Editing a nanobody against an alphaproteobacterial ABM domain-containing protein

The site on this ABM domain-containing protein from Alphaproteobacteria mixes leucines and an isoleucine with charged side chains, mostly acidic, across helices, a loop and a strand. A binder has to cover the nonpolar surface while leaving the polar groups either hydrated or suitably paired.

Target sequence: MSERISLVAYLQAKPGKEQKLVDTLLSLVGPTRQEAGCIDYHLHRSNEDPRRFMFYENWHSKKDLDDHLAKPHLVPLLSRTDELLDGEIELELFTMLSEAPV

Starting nanobody (VHH): QVQLQESGGGLVQPGGSLRLSCAASGLPFIIYDASWYRQAPGKERELVATTGSTGKKTQYADSVKGRFTISRDNAKNTVSLQMNSLKPEDTAVYYCNLESVLSLDPEGYWGQGTQVTVSS

Co-folded model of the target and the binder:
Amino acid sequence: MSERISLVAYLQAKPGKEQKLVDTLLSLVGPTRQEAGCIDYHLHRSNEDPRRFMFYENWHSKKDLDDHLAKPHLVPLLSRTDELLDGEIELELFTMLSEAPV
Amino acid sequence: QVQLQESGGGLVQPGGSLRLSCAASGLPFIIYDASWYRQAPGKERELVATTGSTGKKTQYADSVKGRFTISRDNAKNTVSLQMNSLKPEDTAVYYCNLESVLSLDPEGYWGQGTQVTVSS
């Protein structure tokens, strides 16, 4: 089996665009969780910065993550980045060192 | 399959302008930094301009600052280079480059290049 991989993605909303960004990001959750390679896909808001959001994601393999990143159902976010985002999207891959519960 | 297609090159007089475009397909464009490089005959390939994944963070080679503008359109999966006040020294093959912003870096991607020639 391919090694599982985690992705952390940070997104910063433009001032006044927080709710529109949340709505857009929430719209990705259902379709993404339907992908066979998706283990976890969870959207978070920072407790310290109401314009800062984070996806925590776990995928069965790096290939499954790469396939997800190429899916057309990301278009709702991709078509609105100029409108909604302030700054770059920050991404980092992680390897889970602790075992997930069975 | 990933494809990068440059366009917009050509012959122009000194002081003229060109707009290069690079269309990407087969990849999730938003996770890539986009850059233009150029290579003149007998010289090493050099970075001309780069833009972050959302288009907000840009860097330029000193030789092109104030004359060239990089931009990207994430809805159309394109990166463009507006080149103004062109000089003979700007003559080169220009290459589009995409590099993933992920820490476990997949391979970067390069276009085939487009020729820009600045001469009287």

All structures here are computed, and every gain or loss in binding is a prediction drawn from a model's assessment of the interface, with nothing measured. Numbering is sequential along each chain rather than by an antibody scheme, and all edits are in the binder.

In the starting model, binder P28, I30 and I31 in CDR1 cover a largely nonpolar patch that includes target L69, L78, I89 and L91. CDR2 hydrogen-bonds to the target loop around G87 and E88, and CDR3 rests on target strand residues L91 and L93. Each design is made from, and compared with, the best so far, called the incumbent.

Design 1 combines K56->S in CDR2 with V101->R in CDR3 and gives a predicted gain. The lysine sits near target K14, a like charge, whereas serine removes that pairing and adds a hydrogen bond to target E88. Arginine gives up valine's packing on target L91 and finds no steady partner. Charge relief may help, but the edits are not separated. Both are carried forward.

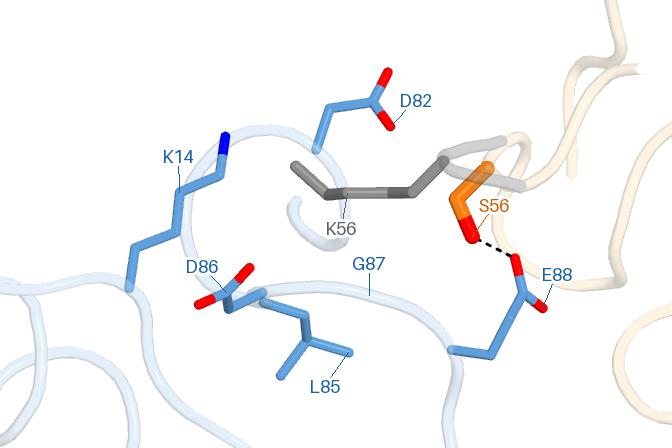
Binder K56->S near target K14, G87 and E88, with the old side chain gray, the new one orange and target residues blue. Throughout, dashed lines are the polar contacts of just the one model drawn; the description keeps to bonds found in a majority of the models.

Design 2, with T54->N and K57->Y in CDR2, brings a large predicted loss. In the incumbent, threonine hydrogen-bonds to target E88 and the G87 backbone, and lysine lies against target E88. The edits may disturb this fit, although the variant has no reliable pose to inspect.

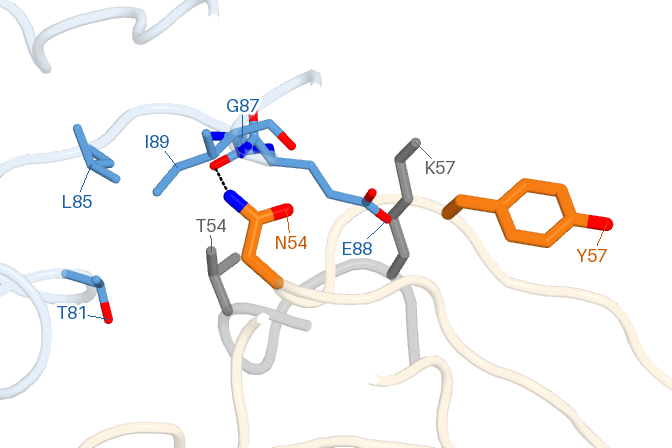
Binder T54->N and K57->Y beside target G87, E88 and I89.

G55->L in CDR2 and L102->H in CDR3 give design 3 a predicted loss. Its placement is uncertain. Leucine adds bulk where glycine only grazes target E88, and the more polar histidine may be a poor substitute against target L91 and L93.

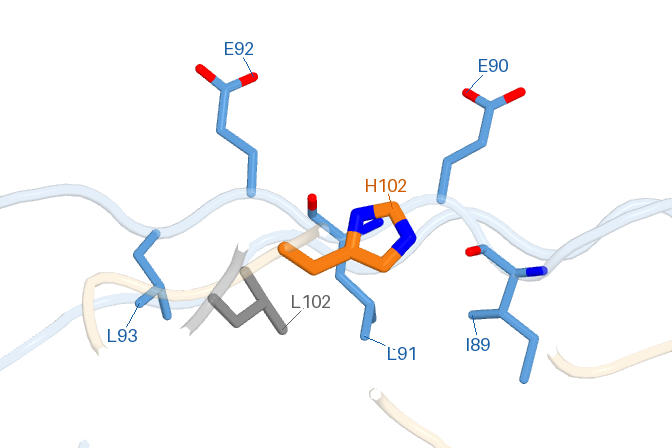
Binder L102->H, overlaid on the earlier pose, near target L91 and L93.

Design 4 pairs T54->K with L102->Y, and the predicted loss is large. Both enlarge side chains already in contact, one at the target loop and one at the strand. Crowding is plausible, but no dependable pose confirms it.

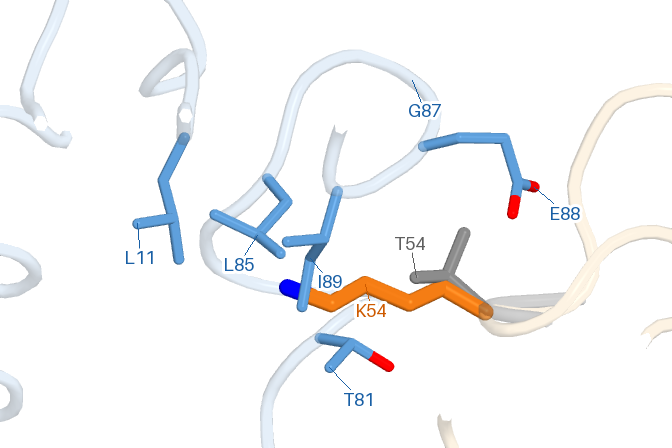
Binder T54->K, overlaid on the earlier pose, near target L85, G87 and I89.

In design 5, P28->H in CDR1 and S53->Y in CDR2 produce a large predicted loss. The incumbent's proline rests on target D66 and L69, and its serine hydrogen-bonds to target E88. Aromatic rings may not fit these places, though the new contacts are unresolved.

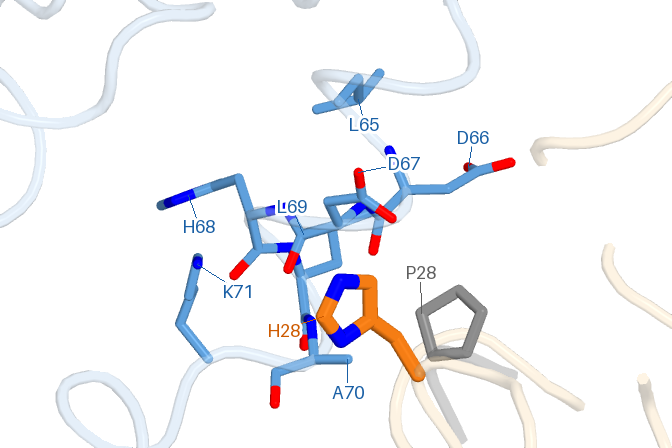
Binder P28->H, overlaid on the earlier pose, near target D66 and L69.

Design 6 makes S53->N in CDR2 and S103->T in CDR3, for a large predicted gain. Where serine bonds to target E88, asparagine packs against target E88 and I89 and hydrogen-bonds to the I89 backbone. Neighbouring binder T54 gains a backbone hydrogen bond with target T81 and loses one with E88. The amide plausibly suits the exposed target backbone. Binder position 103 has no steady contact before or after, but an indirect contribution is possible. Both edits enter the incumbent.

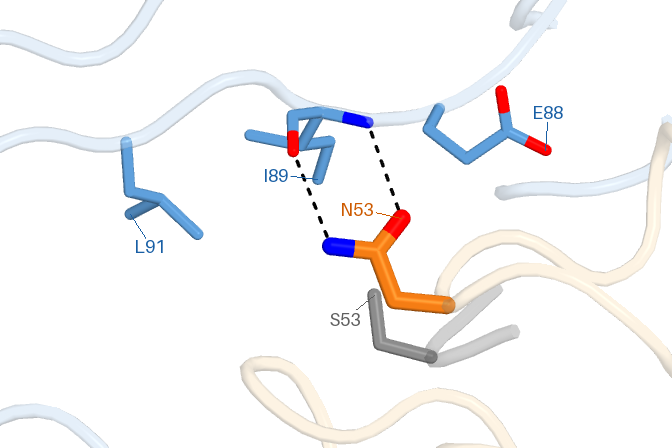
Binder S53->N beside target E88, I89 and L91.

Design 7 restores two starting residues through S56->K and R101->V, with a predicted loss. Lysine bonds to the backbone of target D82 and L85 but again approaches target K14. Valine regains target L91 at the expense of arginine's contact with target E88. The result agrees with design 1 and suggests that charge matching outweighs the added contacts.

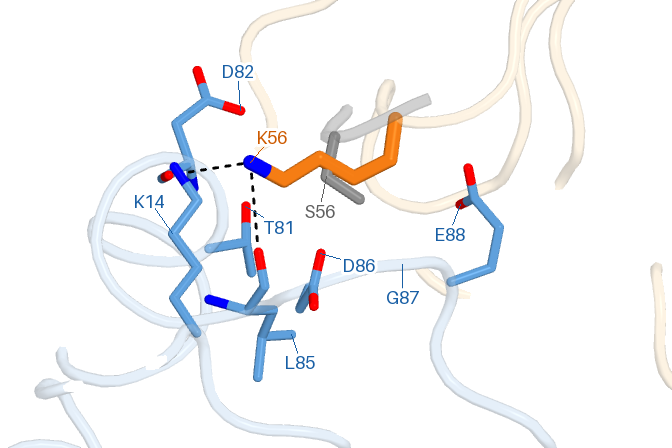
Binder S56->K near target K14, D82 and L85.

G52->A and T54->V, both in CDR2, leave design 8 with a large predicted loss. Valine is close to threonine in shape but lacks the hydroxyl, so it may leave target backbone groups unpaired. Alanine could equally strain the binder loop, and the pose is too uncertain to decide.

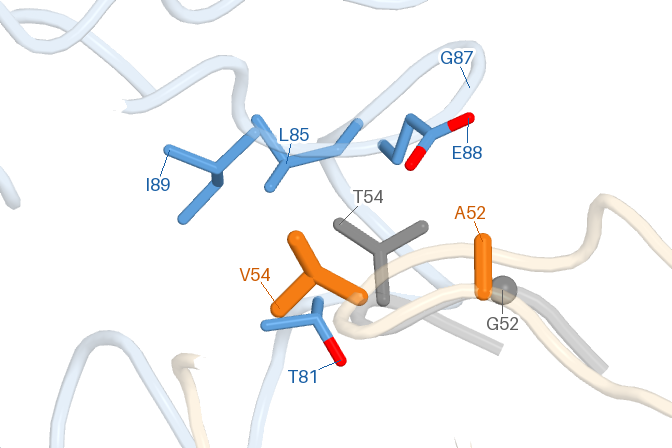
Binder T54->V and G52->A near target T81, G87 and E88.

Design 9 carries N53->L and R101->G and shows a large predicted loss. Leucine reaches target L91 but lacks asparagine's hydrogen bond to the target I89 backbone, while glycine gives up the contact with target E88. New nonpolar packing apparently does not make up for these polar partners.

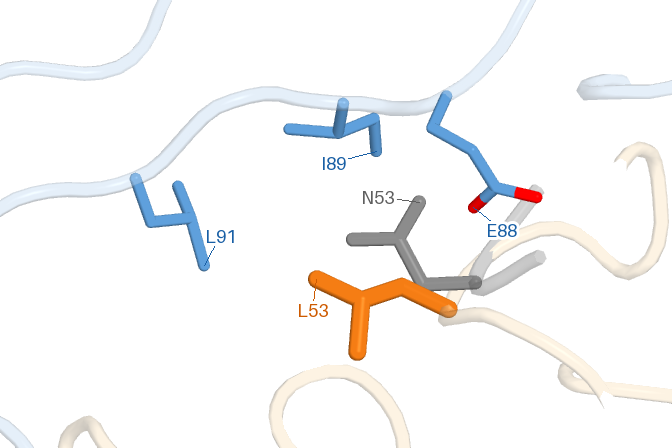
Binder N53->L beside target E88, I89 and L91.

For design 10, T54->Y with L104->R in CDR3, the outcome is a large predicted loss. Threonine nestles among target T81, L85, G87, E88 and I89, where a ring may be too big. Arginine puts a charge where leucine brushes target L93. The model cannot place this variant reliably.

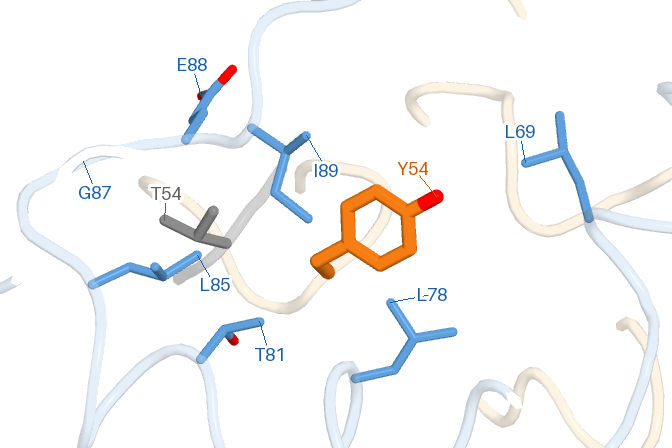
Binder T54->Y among target L78, T81, L85 and I89.

Design 11 introduces G52->S and T54->L, also a large predicted loss. No trustworthy pose emerges. As in design 8, a flexible glycine and a hydroxyl disappear together beside the target loop, and either could matter.

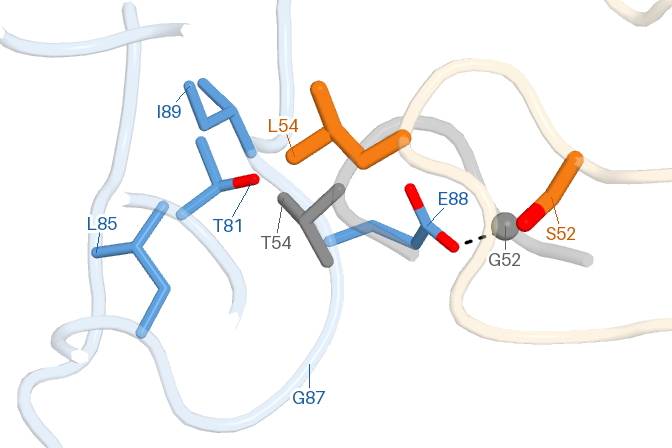
Binder T54->L and G52->S near target L85, G87 and E88.

With P28->F and S56->R, design 12 incurs a large predicted loss. Phenylalanine extends proline's contact with target L69 to L74 and L78, but arginine returns positive charge to the vicinity of target K14, and binder T54 loses its hold on target T81. Broader nonpolar coverage seems insufficient to offset these changes, or may itself displace the binder.

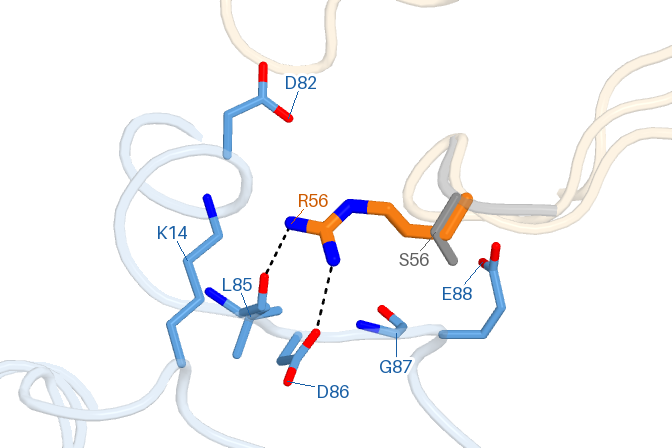
Binder S56->R near target K14, L85 and E88, with the old binder overlaid on the new pose.

Design 13 places T54->R and G55->R side by side and yields a large predicted loss. Target D82 and E88 offer nearby negative charge, yet the complex has no dependable arrangement. Two long side chains may be more than this turn of CDR2 can accommodate.

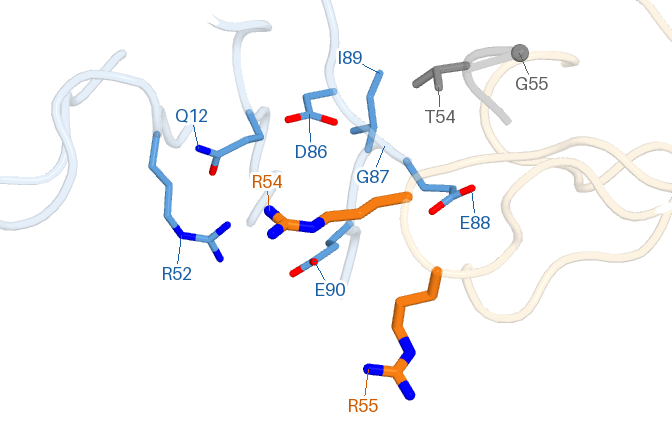
Binder T54->R and G55->R, overlaid on the earlier pose, near target D86, E88 and E90.

I31->T and D33->S in CDR1 leave predicted binding essentially unchanged in design 14. Threonine keeps isoleucine's contact with target L91, and binder position 33 has no steady partner in either form. Both positions appear to tolerate a smaller residue, but the incumbent stays.

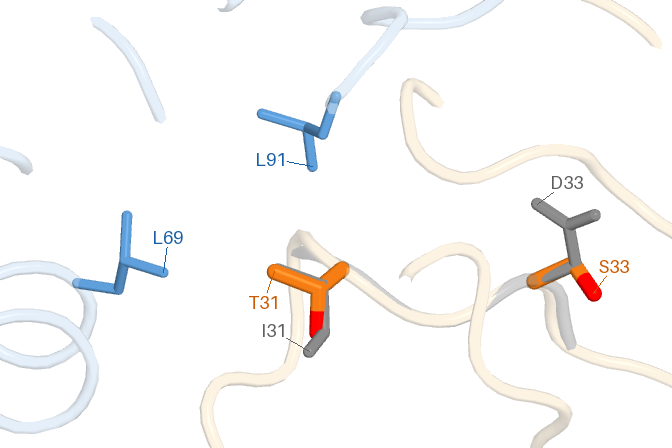
Binder I31->T and D33->S, with target L69 and L91.

Design 15, combining P28->S and G52->L, suffers a large predicted loss. Serine removes the proline ring that lies on target L69, and leucine adds bulk close to target E88. Altered loop shapes are a possible cause, with no reliable pose to check.

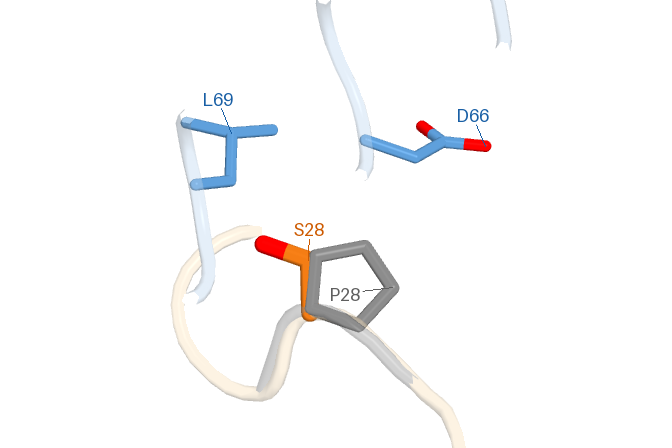
Binder P28->S, overlaid on the earlier pose, beside target D66 and L69.

In design 16, G52->K and T54->Q lead to a large predicted loss. Lysine could in principle pair with target E88, and glutamine can hydrogen-bond, but the binder's position is unresolved. Polarity alone seems not to replace the compact original residues.

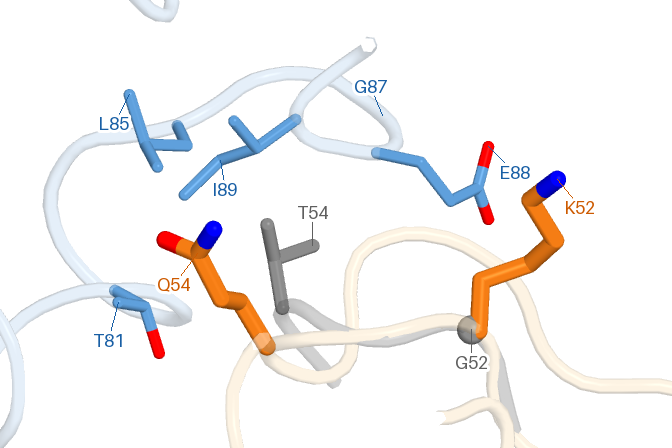
Binder T54->Q and G52->K, overlaid on the earlier pose, near target T81, G87 and E88.

Design 17 joins I31->V to T54->R, and a large predicted loss follows. Valine still touches target L91. Arginine forms a salt bridge with target D82 and bonds to the backbone of target T81, L85 and G87. However, the pose shifts, separating binder I30 from target I89 and breaking the bond from binder S56 to target G87. Attractive local contacts may thus come at the cost of the wider fit.

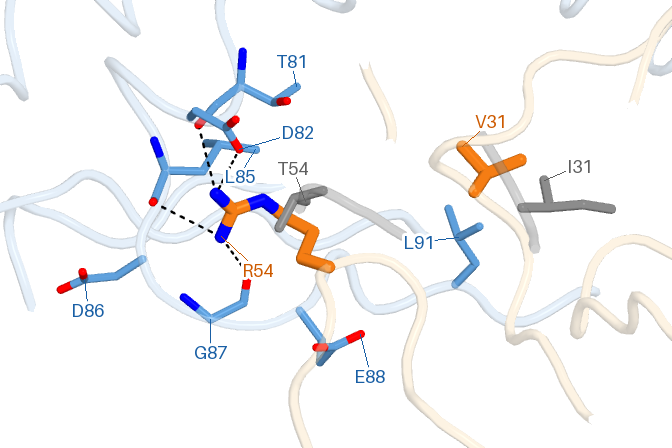
Binder T54->R and I31->V, with target T81, D82, G87 and L91.

N53->G and S56->N in design 18 result in a large predicted loss. Glycine forfeits the packing and hydrogen bond at target I89. The new asparagine adds bonds to the backbone of target T81 and L85, while binder T54 loses contacts with target D82, L85 and G87. CDR2 may be seated less well despite the added bonds.

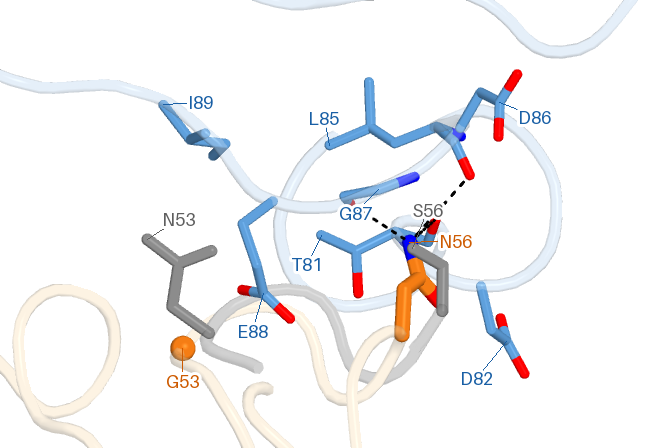
Binder S56->N and N53->G near target T81, L85, G87 and I89.

Design 19 makes I31->Y in CDR1 and G55->N in CDR2, giving a predicted gain. Tyrosine keeps the contact with target L91, extends to target K62, D66 and L69, and hydrogen-bonds to D66. Its ring and hydroxyl plausibly suit this boundary between nonpolar and charged surface. Asparagine packs against and hydrogen-bonds to target D82, which glycine hardly reaches. Either edit or both could be responsible, and both are kept.

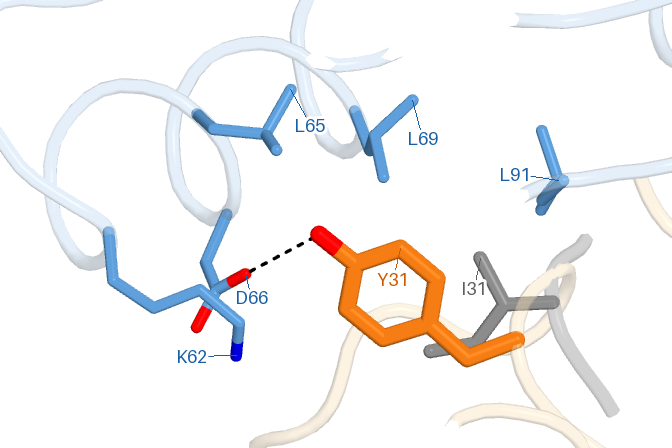
Binder I31->Y among target K62, D66, L69 and L91.

Design 19 is the best overall, with a confidently modelled interface and a large predicted gain over the start. It carries I31->Y, S53->N, G55->N, K56->S, V101->R and S103->T.

Final nanobody: QVQLQESGGGLVQPGGSLRLSCAASGLPFIYYDASWYRQAPGKERELVATTGNTNSKTQYADSVKGRFTISRDNAKNTVSLQMNSLKPEDTAVYYCNLESRLTLDPEGYWGQGTQVTVSS

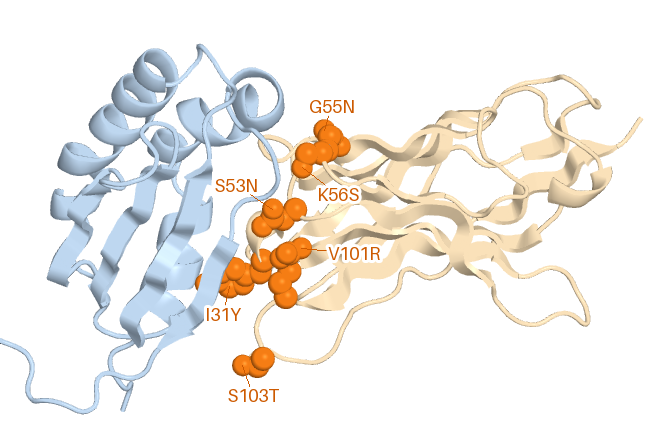
The whole final complex, with the target pale blue, the binder pale orange and side chains that differ from the start as orange spheres.

The predictions favor a compact, polar CDR2 against the target loop. Binder N53, T54 and S56 hydrogen-bond to the backbone of target G87 through I89, and binder N55 pairs with target D82. Around this, they favor nonpolar cover from binder P28 and I30 on target L69 and from binder L102 on target L91 and L93, with a hydrogen-bonding aromatic at binder position 31. Complementary charges complete the modelled interface, with binder R101 meeting target E88 and binder D105 meeting target K62.

The predictions disfavor positive charge at binder position 56, near target K14, and tyrosine, leucine or glycine at binder position 53. Every design that replaces binder P28, G52, T54 or L102 also shows a predicted loss, with T54 the most widely tested. Because the edits come in pairs, these preferences are inferences, but together they favor keeping the close fit of CDR2 over adding bulk in pursuit of new contacts.